# Nanobody substitutions at the surface of human eIF4A-I

An aspartate on a helix, next to a patch of nonpolar side chains, marks this site on the helicase C-terminal domain of human eukaryotic initiation factor 4A-I.

Target: GIRQFYINVEREEWKLDTLCDLYETLTITQAVIFINTRRKVDWLTEKMHARDFTVSAMHGDMDQKERDVIMREFRSGSSRVLITTDLLARGIDVQQVSLVINYDLPTNRENYIHRIGRGGRFGRKGVAINMVTEEDKRTLRDIETFYNTSIEEMPLNVADLI

Starting nanobody: EVQLVESGGGVVQPGGSLRLSCAASGFTLREYAMHWVRQAPGKGPEWVSSILRYSGLTLYADSVKGRFTISRDNSKNTLYLQMNSLRPEDTALYYCARTPRGFGNPEELLNSIDYSSQGTLVTVSS

Here is the predicted structure of the unmutated complex.
């Protein structure tokens, strides 16, 4: 199945730095980063690019042709990291992605399973990492309860599980 | 020239505490992931703790979690390891280490060290 972890970042403003620390892990295979709003996708993408990190994003201003190009590049493996919202992620088979990052916990807990996938891939492991602030701890527990699952603190060896 | 110089080792009774320091020169501590590694007599190196470069997130080996605290003081360019509730099995040579990037399993971290200090001996015995 999918191994589920959290990172306690304490405060929202520390999420960007935490994601930057994870970057080499994100690019081992492929990763999708979920954010709750289109504006925040654009913000994070700009901040990552300003620090010279290579990421792709589904932007709010893209037409369908532009989205198709981004999706094709991601499906082909040419692009390793995709930043997106739940809505903009249409067409991503999350079962094919070995690493999912919830930069924001989903506001609708039912979206959680759609982000991370329902089951493990045959012959491959999947990992989901949730970035949580102090304010997010209740939401994290609600997700655990709703899905009758366990979300543990992320281990040092998380890269071995992907 | 990059240098890492550690201090603070010594002999302590079980249950005691020590604080290790690692002064960095020739580079800015904040720009790298920093680690504490220990080597007990007759054994290979064992990763102890890390502090990540961007976030300052701290990570610990299971054997020391809850007892040891890694920290850094960027104004003094110094890394610290506060060791509490020491046990005889914590006896080892402790050294600090730098990696250019630092998130992975302990084996990958140990293999990616580009600079380390020479080490300071910590002995925990009655």
């Amino acid at each position: 199945g999918i191994r589920q972890f959290y990172i306690n970042v304490e405060r929202e403003e520390w999420k960007l730095d935490t994601l930057c620390d994870l970057y080499e892990t994100l690019t081992i295979t492929q990763a999708v980063i979920f954010i709750n709003t289109r504006r925040k996708v654009d913000w994070l993408t700009e901040k990552m690019h300003a620090r010279d990190f290579t990421v792709s994003a589904m932007h709010g201003d893209m037409d369908q042709k532009e989205r198709d190009v981004i999706m094709r590049e991601f499906r082909s493996g040419s692009s390793r990291v995709l930043i997106t919202t739940d809505l903009l992620a249409r067409g991503i088979d999350v079962q094919q992605v070995s690493l999912v990052i919830n930069y924001d916990l989903p506001t609708n807990r039912e979206n959680y399973i759609h982000r991370i996938g329902r089951g493990g891939r045959f012959g491959r492991k999947g990992v989901a990492i949730n970035m949580v602030t102090e304010e997010d701890k209740r939401t994290l527990r609600d997700i655990e309860t709703f899905y009758n699952t366990s979300i543990e603190e992320m281990p040092l060896n998380v890269a071995d599980l992907i | 020239e990059v240098q890492l110089v550690e201090s603070g080792g010594g002999v302590v009774q079980p249950g005691g505490s020590l604080r290790l320091s690692c002064a960095a020169s020739g580079f800015t501590l904040r720009e790298y992931a920093m680690h504490w590694v220990r080597q007990a007599p007759g054994k290979g190196p064992e990763w102890v703790s890390s502090i990540l470069r961007y976030s300052g997130l701290t990570l610990y080996a299971d054997s020391v979690k809850g007892r040891f605290t890694i920290s850094r003081d960027n104004s003094k360019n110094t890394l610290y390891l506060q060791m509490n509730s020491l046990r005889p099995e914590d006896t080892a040579l402790y050294y600090c280490a730098r990696t250019p990037r630092g998130f992975g399993n302990p084996e990958e971290l140990l293999n990616s060290i580009d600079y380390s200090s020479q080490g300071t001996l910590v002995t925990v015995s009655s």

All structures and outcomes here are computed predictions, untested by experiment. Numbering runs sequentially along each chain, without an antibody scheme.

That aspartate, target Asp21, meets Leu52, Tyr54 and Ser55 of the binder's CDR2. Further along the binder, Arg101 forms a salt bridge with target Glu24, while Phe103 rests against target Leu22, Met154 and Val158. Every substitution is made in the incumbent, the best binder so far.

## Variant 1

Q: Do asparagine 105 to leucine and glutamate 108 to tyrosine leave binding unchanged?

A: Yes, predicted binding is about the same, and the incumbent stays. Position 105 trades its hydrogen bond to target Asp160 for a backbone bond to target Leu156, while Tyr108 removes a negative charge near Asp160. Gains and losses may cancel.

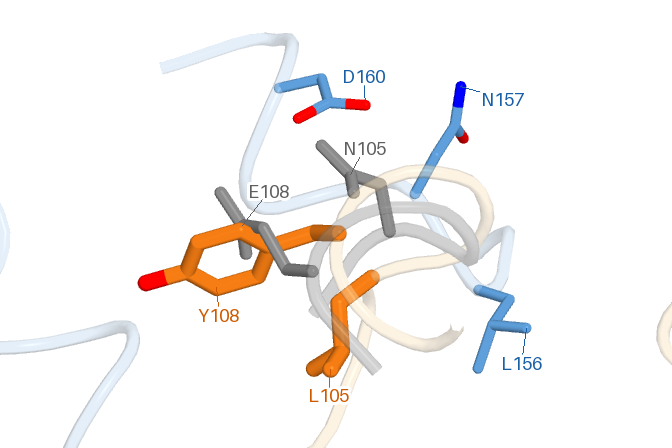
Asparagine 105 to leucine and glutamate 108 to tyrosine, with old side chains gray, new ones orange, and target Leu156, Asn157 and Asp160 blue. In every panel, a dashed line is a polar contact in that particular model; the text counts only contacts that most of the models share.

## Variant 2

Q: Do leucine 29 to phenylalanine, phenylalanine 103 to tyrosine and glycine 104 to alanine impair binding?

A: Yes, predicted binding is impaired, and the binder has no reliable placement. Leu29, in CDR1, had no lasting target contact. A hydroxyl may suit Phe103's nonpolar surroundings poorly, but its effect is not isolated.

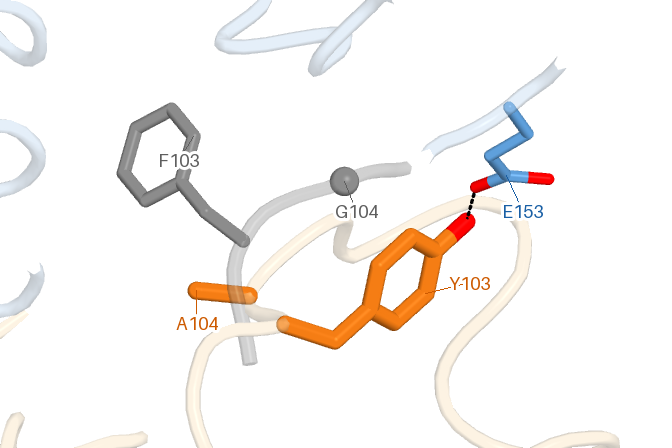
Phenylalanine 103 to tyrosine and glycine 104 to alanine near target Glu153, with the old binder overlaid on the new pose.

## Variant 3

Q: Do glycine 104 to alanine and serine 112 to alanine gain or lose affinity?

A: They lose predicted affinity. Gly104 only grazed target Leu156 and Ser112 had no steady partner, so the old contacts do not explain the loss, and the new pose is uncertain.

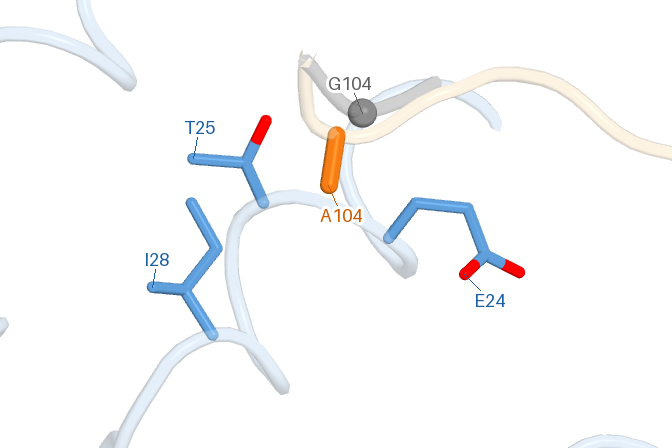
Glycine 104 to alanine near target Glu24, Thr25 and Ile28, with the old binder overlaid on the new pose.

## Variant 4

Q: Do tyrosine 54 to histidine and asparagine 105 to glutamate leave binding unchanged?

A: No, computed binding goes down, with no dependable pose. Tyr54 lay against target Asp17, Cys20, Asp21 and Phe53. Histidine may cover that surface less well, and Glu105 may repel target Asp160.

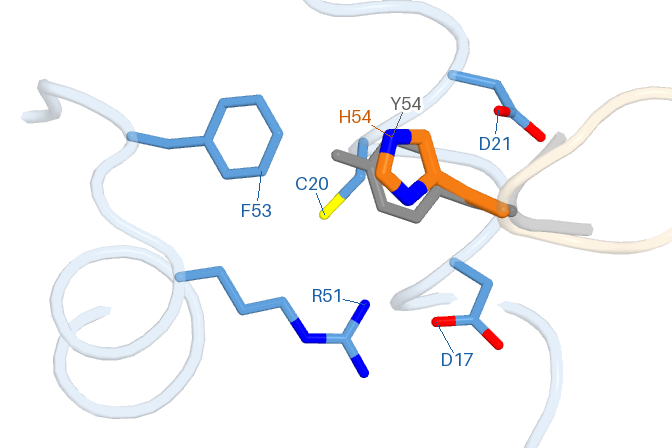
Tyrosine 54 to histidine with target Asp17, Cys20, Asp21, Arg51 and Phe53.

## Variant 5

Q: Do leucine 57 to histidine and asparagine 105 to tryptophan impair binding?

A: Yes, modelled binding is impaired, and the pose is unresolved. The substitutions may disturb Leu57's nonpolar contact with target Ile7, Asn105's hydrogen bond to target Asp160, or both.

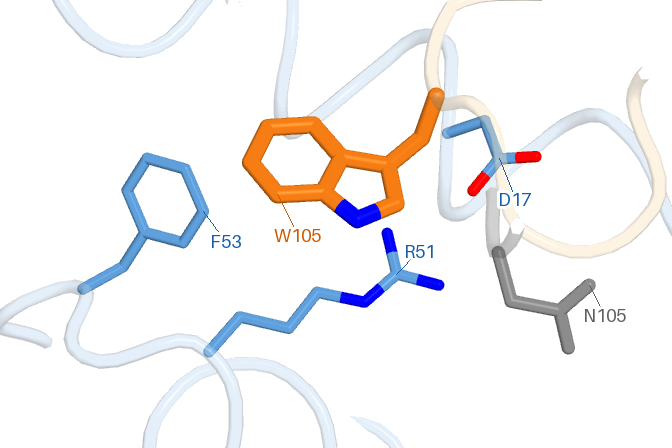
Asparagine 105 to tryptophan near target Asp17, Arg51 and Phe53, with the old binder overlaid on the new pose.

## Variant 6

Q: Do phenylalanine 103 to isoleucine and glycine 104 to alanine gain or lose affinity?

A: They probably lose predicted affinity. Isoleucine may not fill the patch that Phe103 covered, though the pose is uncertain and Ala104 also appears in earlier losses.

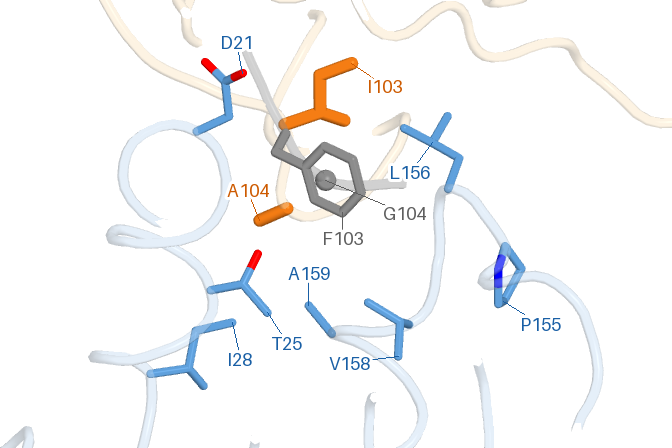
Phenylalanine 103 to isoleucine and glycine 104 to alanine with target Asp21, Thr25, Leu156 and Val158.

## Variant 7

Q: Do leucine 52 to asparagine, phenylalanine 103 to isoleucine and asparagine 105 to arginine leave binding unchanged?

A: No, predicted binding goes down, without a trustworthy pose. Side chains touching target Asp21, the nonpolar patch and Asp160 change together, so none can be blamed alone.

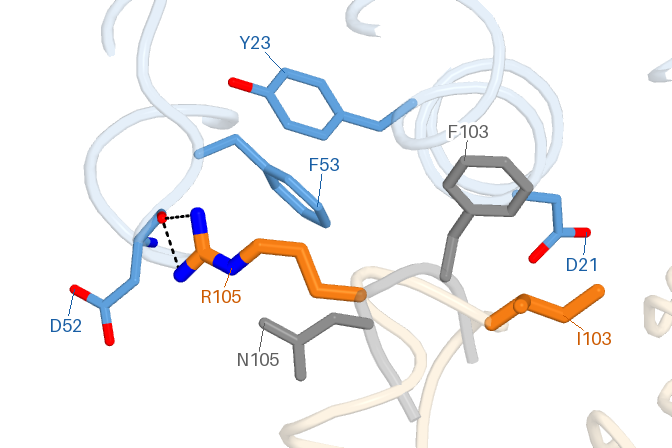
Phenylalanine 103 to isoleucine and asparagine 105 to arginine near target Asp21, Tyr23, Asp52 and Phe53, with the old binder overlaid on the new pose.

## Variant 8

Q: Do phenylalanine 103 to asparagine and glycine 104 to tyrosine impair binding?

A: Yes, computed binding is impaired, and no clear pose emerges. Polar asparagine is presumably a poor match for target Leu22, Met154 and Val158, and the neighboring tyrosine does not rescue it. The starting design remains the incumbent.

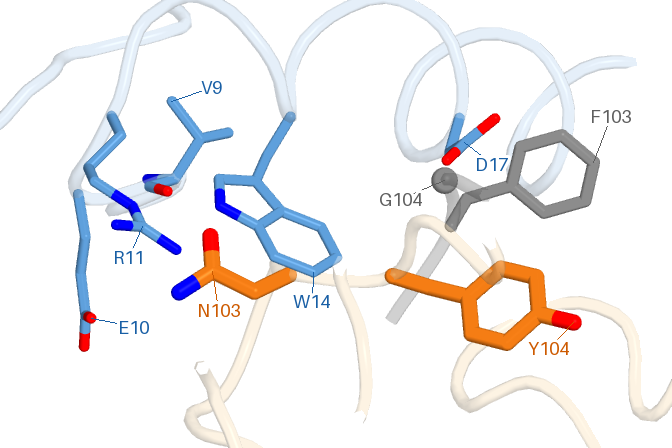
Phenylalanine 103 to asparagine and glycine 104 to tyrosine near target Val9, Trp14 and Asp17, with the old binder overlaid on the new pose.

## Variant 9

Q: Do glycine 102 to phenylalanine, glycine 104 to tryptophan and asparagine 105 to glutamine gain or lose affinity?

A: They gain slightly in predicted affinity, and all are carried forward. Trp104 takes over target Leu22 and Met154 from Phe103 and also touches target Leu156 and Val158. Its ring NH hydrogen-bonds to the backbone of target Asp21, while its own backbone pairs with those of target Val158 and Ala159. A large ring bearing a donor seems well suited to this nonpolar patch with a polar rim.

Phe102 also reaches target Leu156, and Gln105 keeps the bond to target Asp160 while adding a backbone bond to Leu156, so the credit cannot be assigned to one substitution.

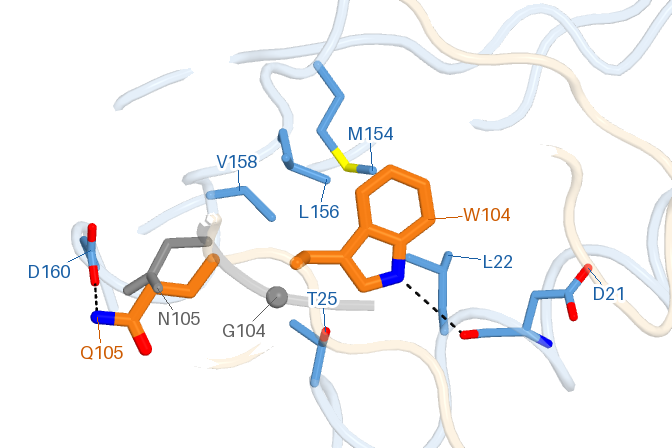
Glycine 104 to tryptophan and asparagine 105 to glutamine with target Asp21, Leu22, Met154, Leu156, Val158 and Asp160.

## Variant 10

Q: Do leucine 57 to arginine and proline 106 to valine leave binding unchanged?

A: No, predicted binding goes up greatly, making this the incumbent. Leu57 only brushed target Ile7 and Asn8, whereas the longer Arg57 lies against Ile7 and hydrogen-bonds to the strand's backbone at Asn8. Val106 keeps contact with target Leu156 and gains a backbone hydrogen bond to target Asn157, plausibly because valine has the NH that proline lacks. Either substitution could drive the gain, which comes despite Gln105 losing its backbone bond to Leu156.

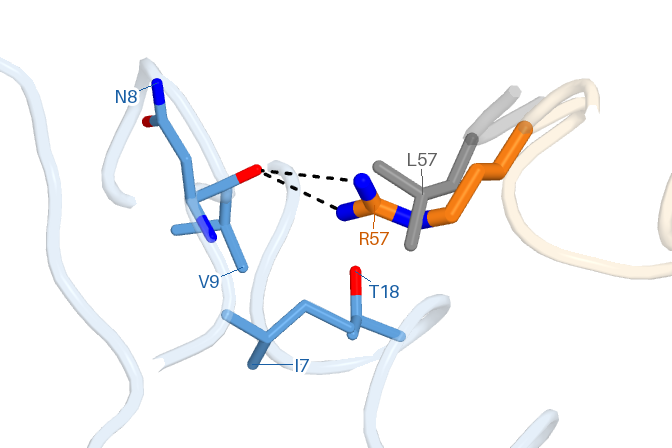
Leucine 57 to arginine with target Ile7, Asn8, Val9 and Thr18.

## Variant 11

Q: Do arginine 53 to valine and tyrosine 54 to lysine impair binding?

A: Yes, modelled binding is severely impaired, and the pose becomes unreliable. Binder Arg53 hardly touched target Asp21, but Tyr54 spanned target Asp17, Cys20, Asp21, Arg51 and Phe53. Flexible lysine probably cannot replace that ring, even with acids nearby.

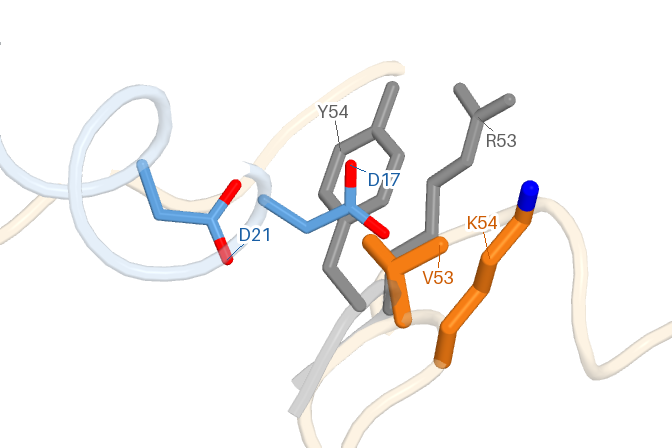
Arginine 53 to valine and tyrosine 54 to lysine near target Asp17 and Asp21, with the old binder overlaid on the new pose.

## Variant 12

Q: Do phenylalanine 103 to isoleucine and glutamate 107 to alanine gain or lose affinity?

A: They gain a little predicted affinity, and both are kept. Ile103 touches target Glu24, as Phe103 did in the incumbent, and adds a backbone hydrogen bond to target Thr25. Position 107 has no steady contact before or after. Isoleucine accompanied losses earlier and may be tolerated now because Trp104 fills the nonpolar patch.

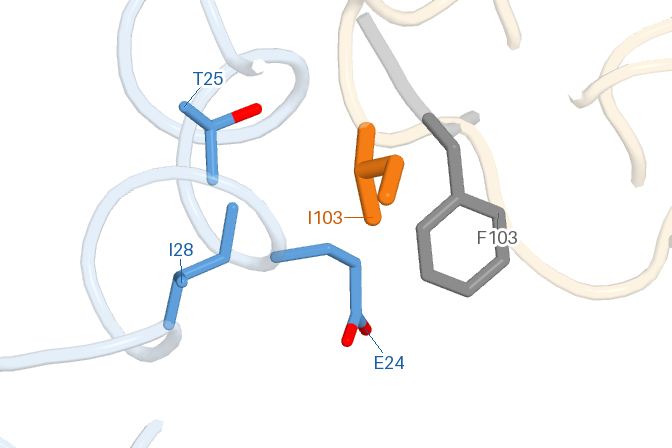
Phenylalanine 103 to isoleucine with target Glu24, Thr25 and Ile28.

## Variant 13

Q: Do serine 55 to lysine and tryptophan 104 to methionine leave binding unchanged?

A: No, computed binding falls sharply, with no settled pose. Lysine may be too long for the place where Ser55 hydrogen-bonded to target Asp21, and methionine lacks both the broad ring and the side-chain donor of Trp104.

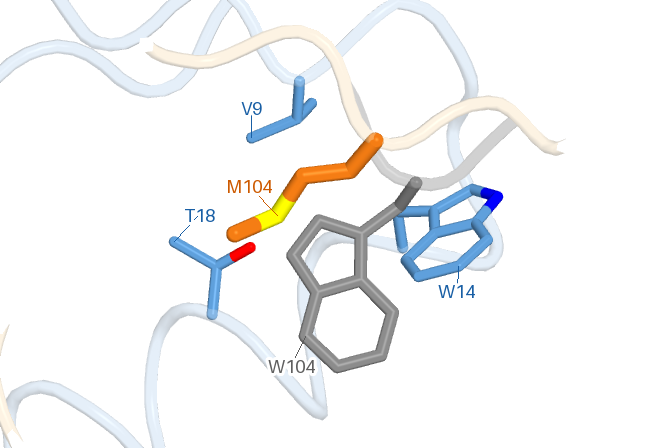
Tryptophan 104 to methionine near target Val9, Trp14 and Thr18, with the old binder overlaid on the new pose.

## Variant 14

Q: Do asparagine 111 to lysine and isoleucine 113 to leucine impair binding?

A: No, they slightly improve predicted binding and join the incumbent. Neither position steadily touches the target, before or after. Phe102 regains contact with target Leu156 and Trp104 loses one with target Ile7, which does not clearly explain the gain.

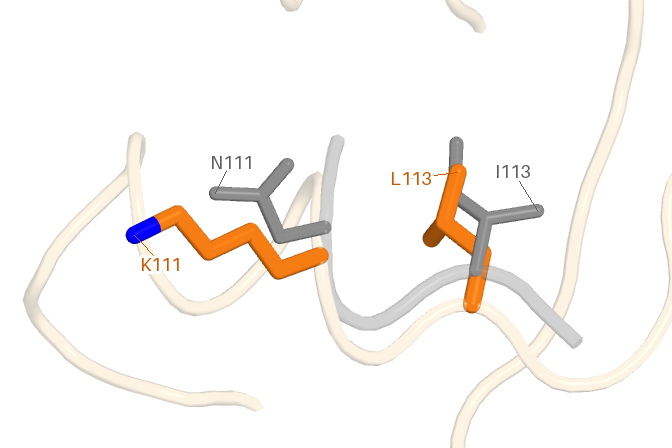
Asparagine 111 to lysine and isoleucine 113 to leucine, with no target residue close enough to draw.

## Variant 15

Q: Do tryptophan 104 to alanine and glutamine 105 to arginine gain or lose affinity?

A: They lose a great deal of predicted affinity, and the placement is doubtful. Alanine likely leaves the nonpolar patch uncovered. Arginine could in principle replace Gln105's bond to target Asp160, but it brings no rescue.

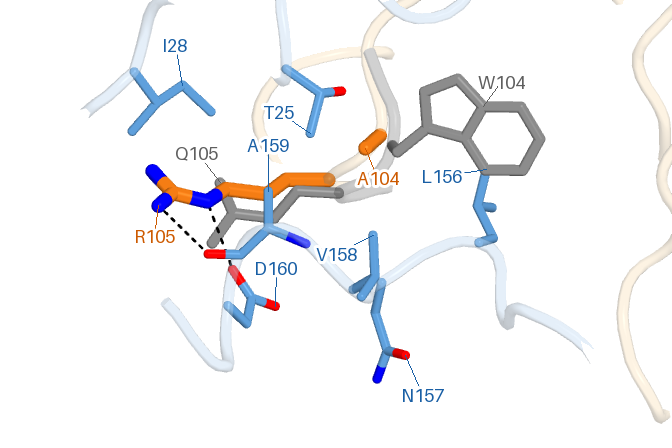
Tryptophan 104 to alanine and glutamine 105 to arginine with target Thr25, Leu156, Val158 and Asp160.

## Variant 16

Q: Do arginine 57 to leucine and tryptophan 104 to alanine leave binding unchanged?

A: No, modelled binding drops steeply. Leu57 still touches target Ile7 but loses the bond to target Asn8. Ala104 meets target Thr25 and keeps the backbone pairing with target Val158 and Ala159, while the ring's packing and its bond to target Asp21 disappear. Backbone pairing alone thus appears insufficient.

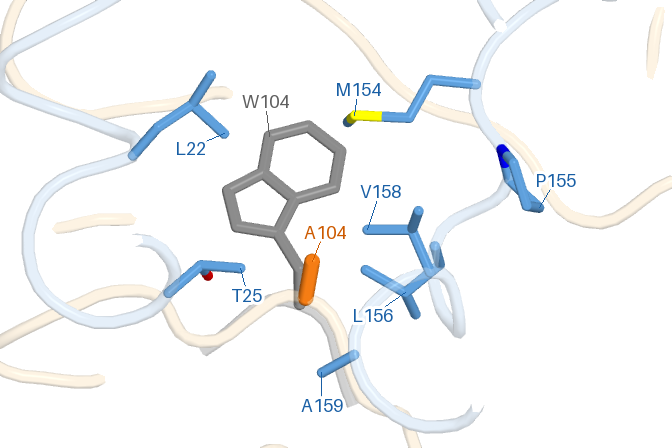
Tryptophan 104 to alanine with target Leu22, Thr25, Met154, Val158 and Ala159.

## Variant 17

Q: Do tryptophan 104 to alanine and glutamine 105 to glycine impair binding?

A: Yes, predicted binding is badly impaired, with no credible pose. Glycine removes the amide that bonded to target Asp160. Still, Ala104 now accompanies large losses with different partners, pointing to the missing tryptophan as a likely common cause.

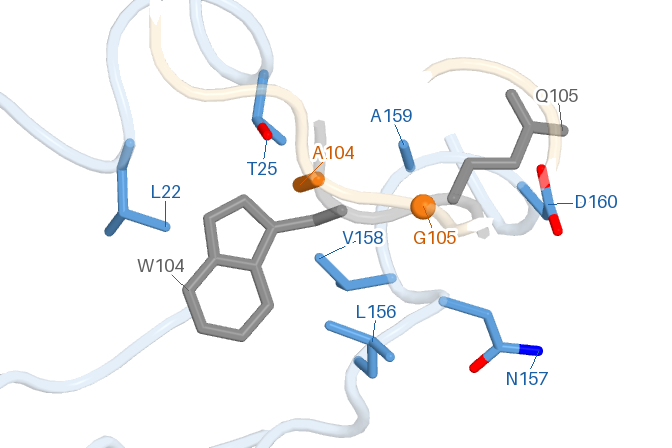
Tryptophan 104 to alanine and glutamine 105 to glycine with target Leu22, Leu156, Val158 and Asp160.

## Variant 18

Q: Do tryptophan 104 to leucine and valine 106 to tyrosine gain or lose affinity?

A: They lose heavily in predicted affinity, and the pose is indeterminate. Leucine is nonpolar but smaller than tryptophan, and its side chain cannot hydrogen-bond to target Asp21. Tyrosine may also crowd target Leu156, where Val106 sat.

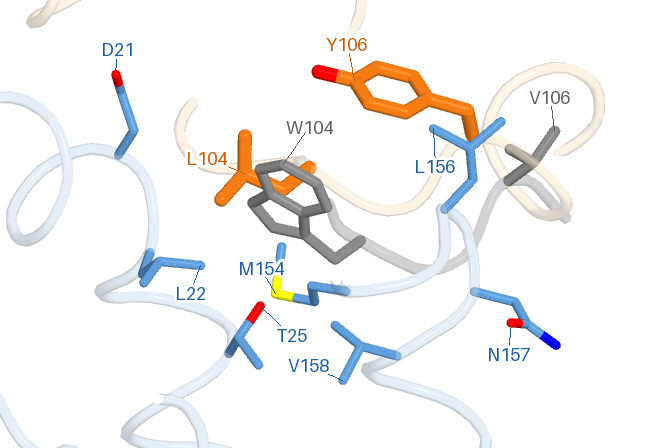
Tryptophan 104 to leucine and valine 106 to tyrosine with target Asp21, Leu22, Met154, Leu156 and Asn157.

## What this target wants

The best design is variant 14, predicted to bind far better than the start. It carries the substitutions of variants 9, 10, 12 and 14.

Final nanobody: EVQLVESGGGVVQPGGSLRLSCAASGFTLREYAMHWVRQAPGKGPEWVSSILRYSGRTLYADSVKGRFTISRDNSKNTLYLQMNSLRPEDTALYYCARTPRFIWQVAELLKSLDYSSQGTLVTVSS

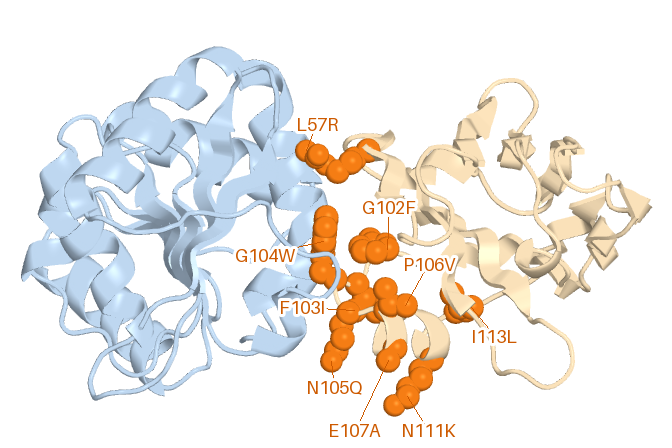
The final complex, with the target pale blue, the binder pale orange and side chains that differ from the start as orange spheres.

The predictions favor tryptophan at binder position 104, covering target Leu22, Met154, Leu156 and Val158 while bonding to the backbone of Asp21. Along the target's helix, they favor aromatic Tyr54 and small, polar Ser55 around target Asp21, with positive Arg101, never varied, paired with target Glu24. At the edges, they favor a long donor, Arg57, reaching target Asn8; a neutral amide, Gln105, facing target Asp160; and compact Val106 joining binder Trp47 and Phe102 around target Leu156.

They argue against replacing Trp104 with smaller side chains, giving up Tyr54, or placing lysine at 55 or bulk at 106, although each of these lessons comes from substitutions made in combination.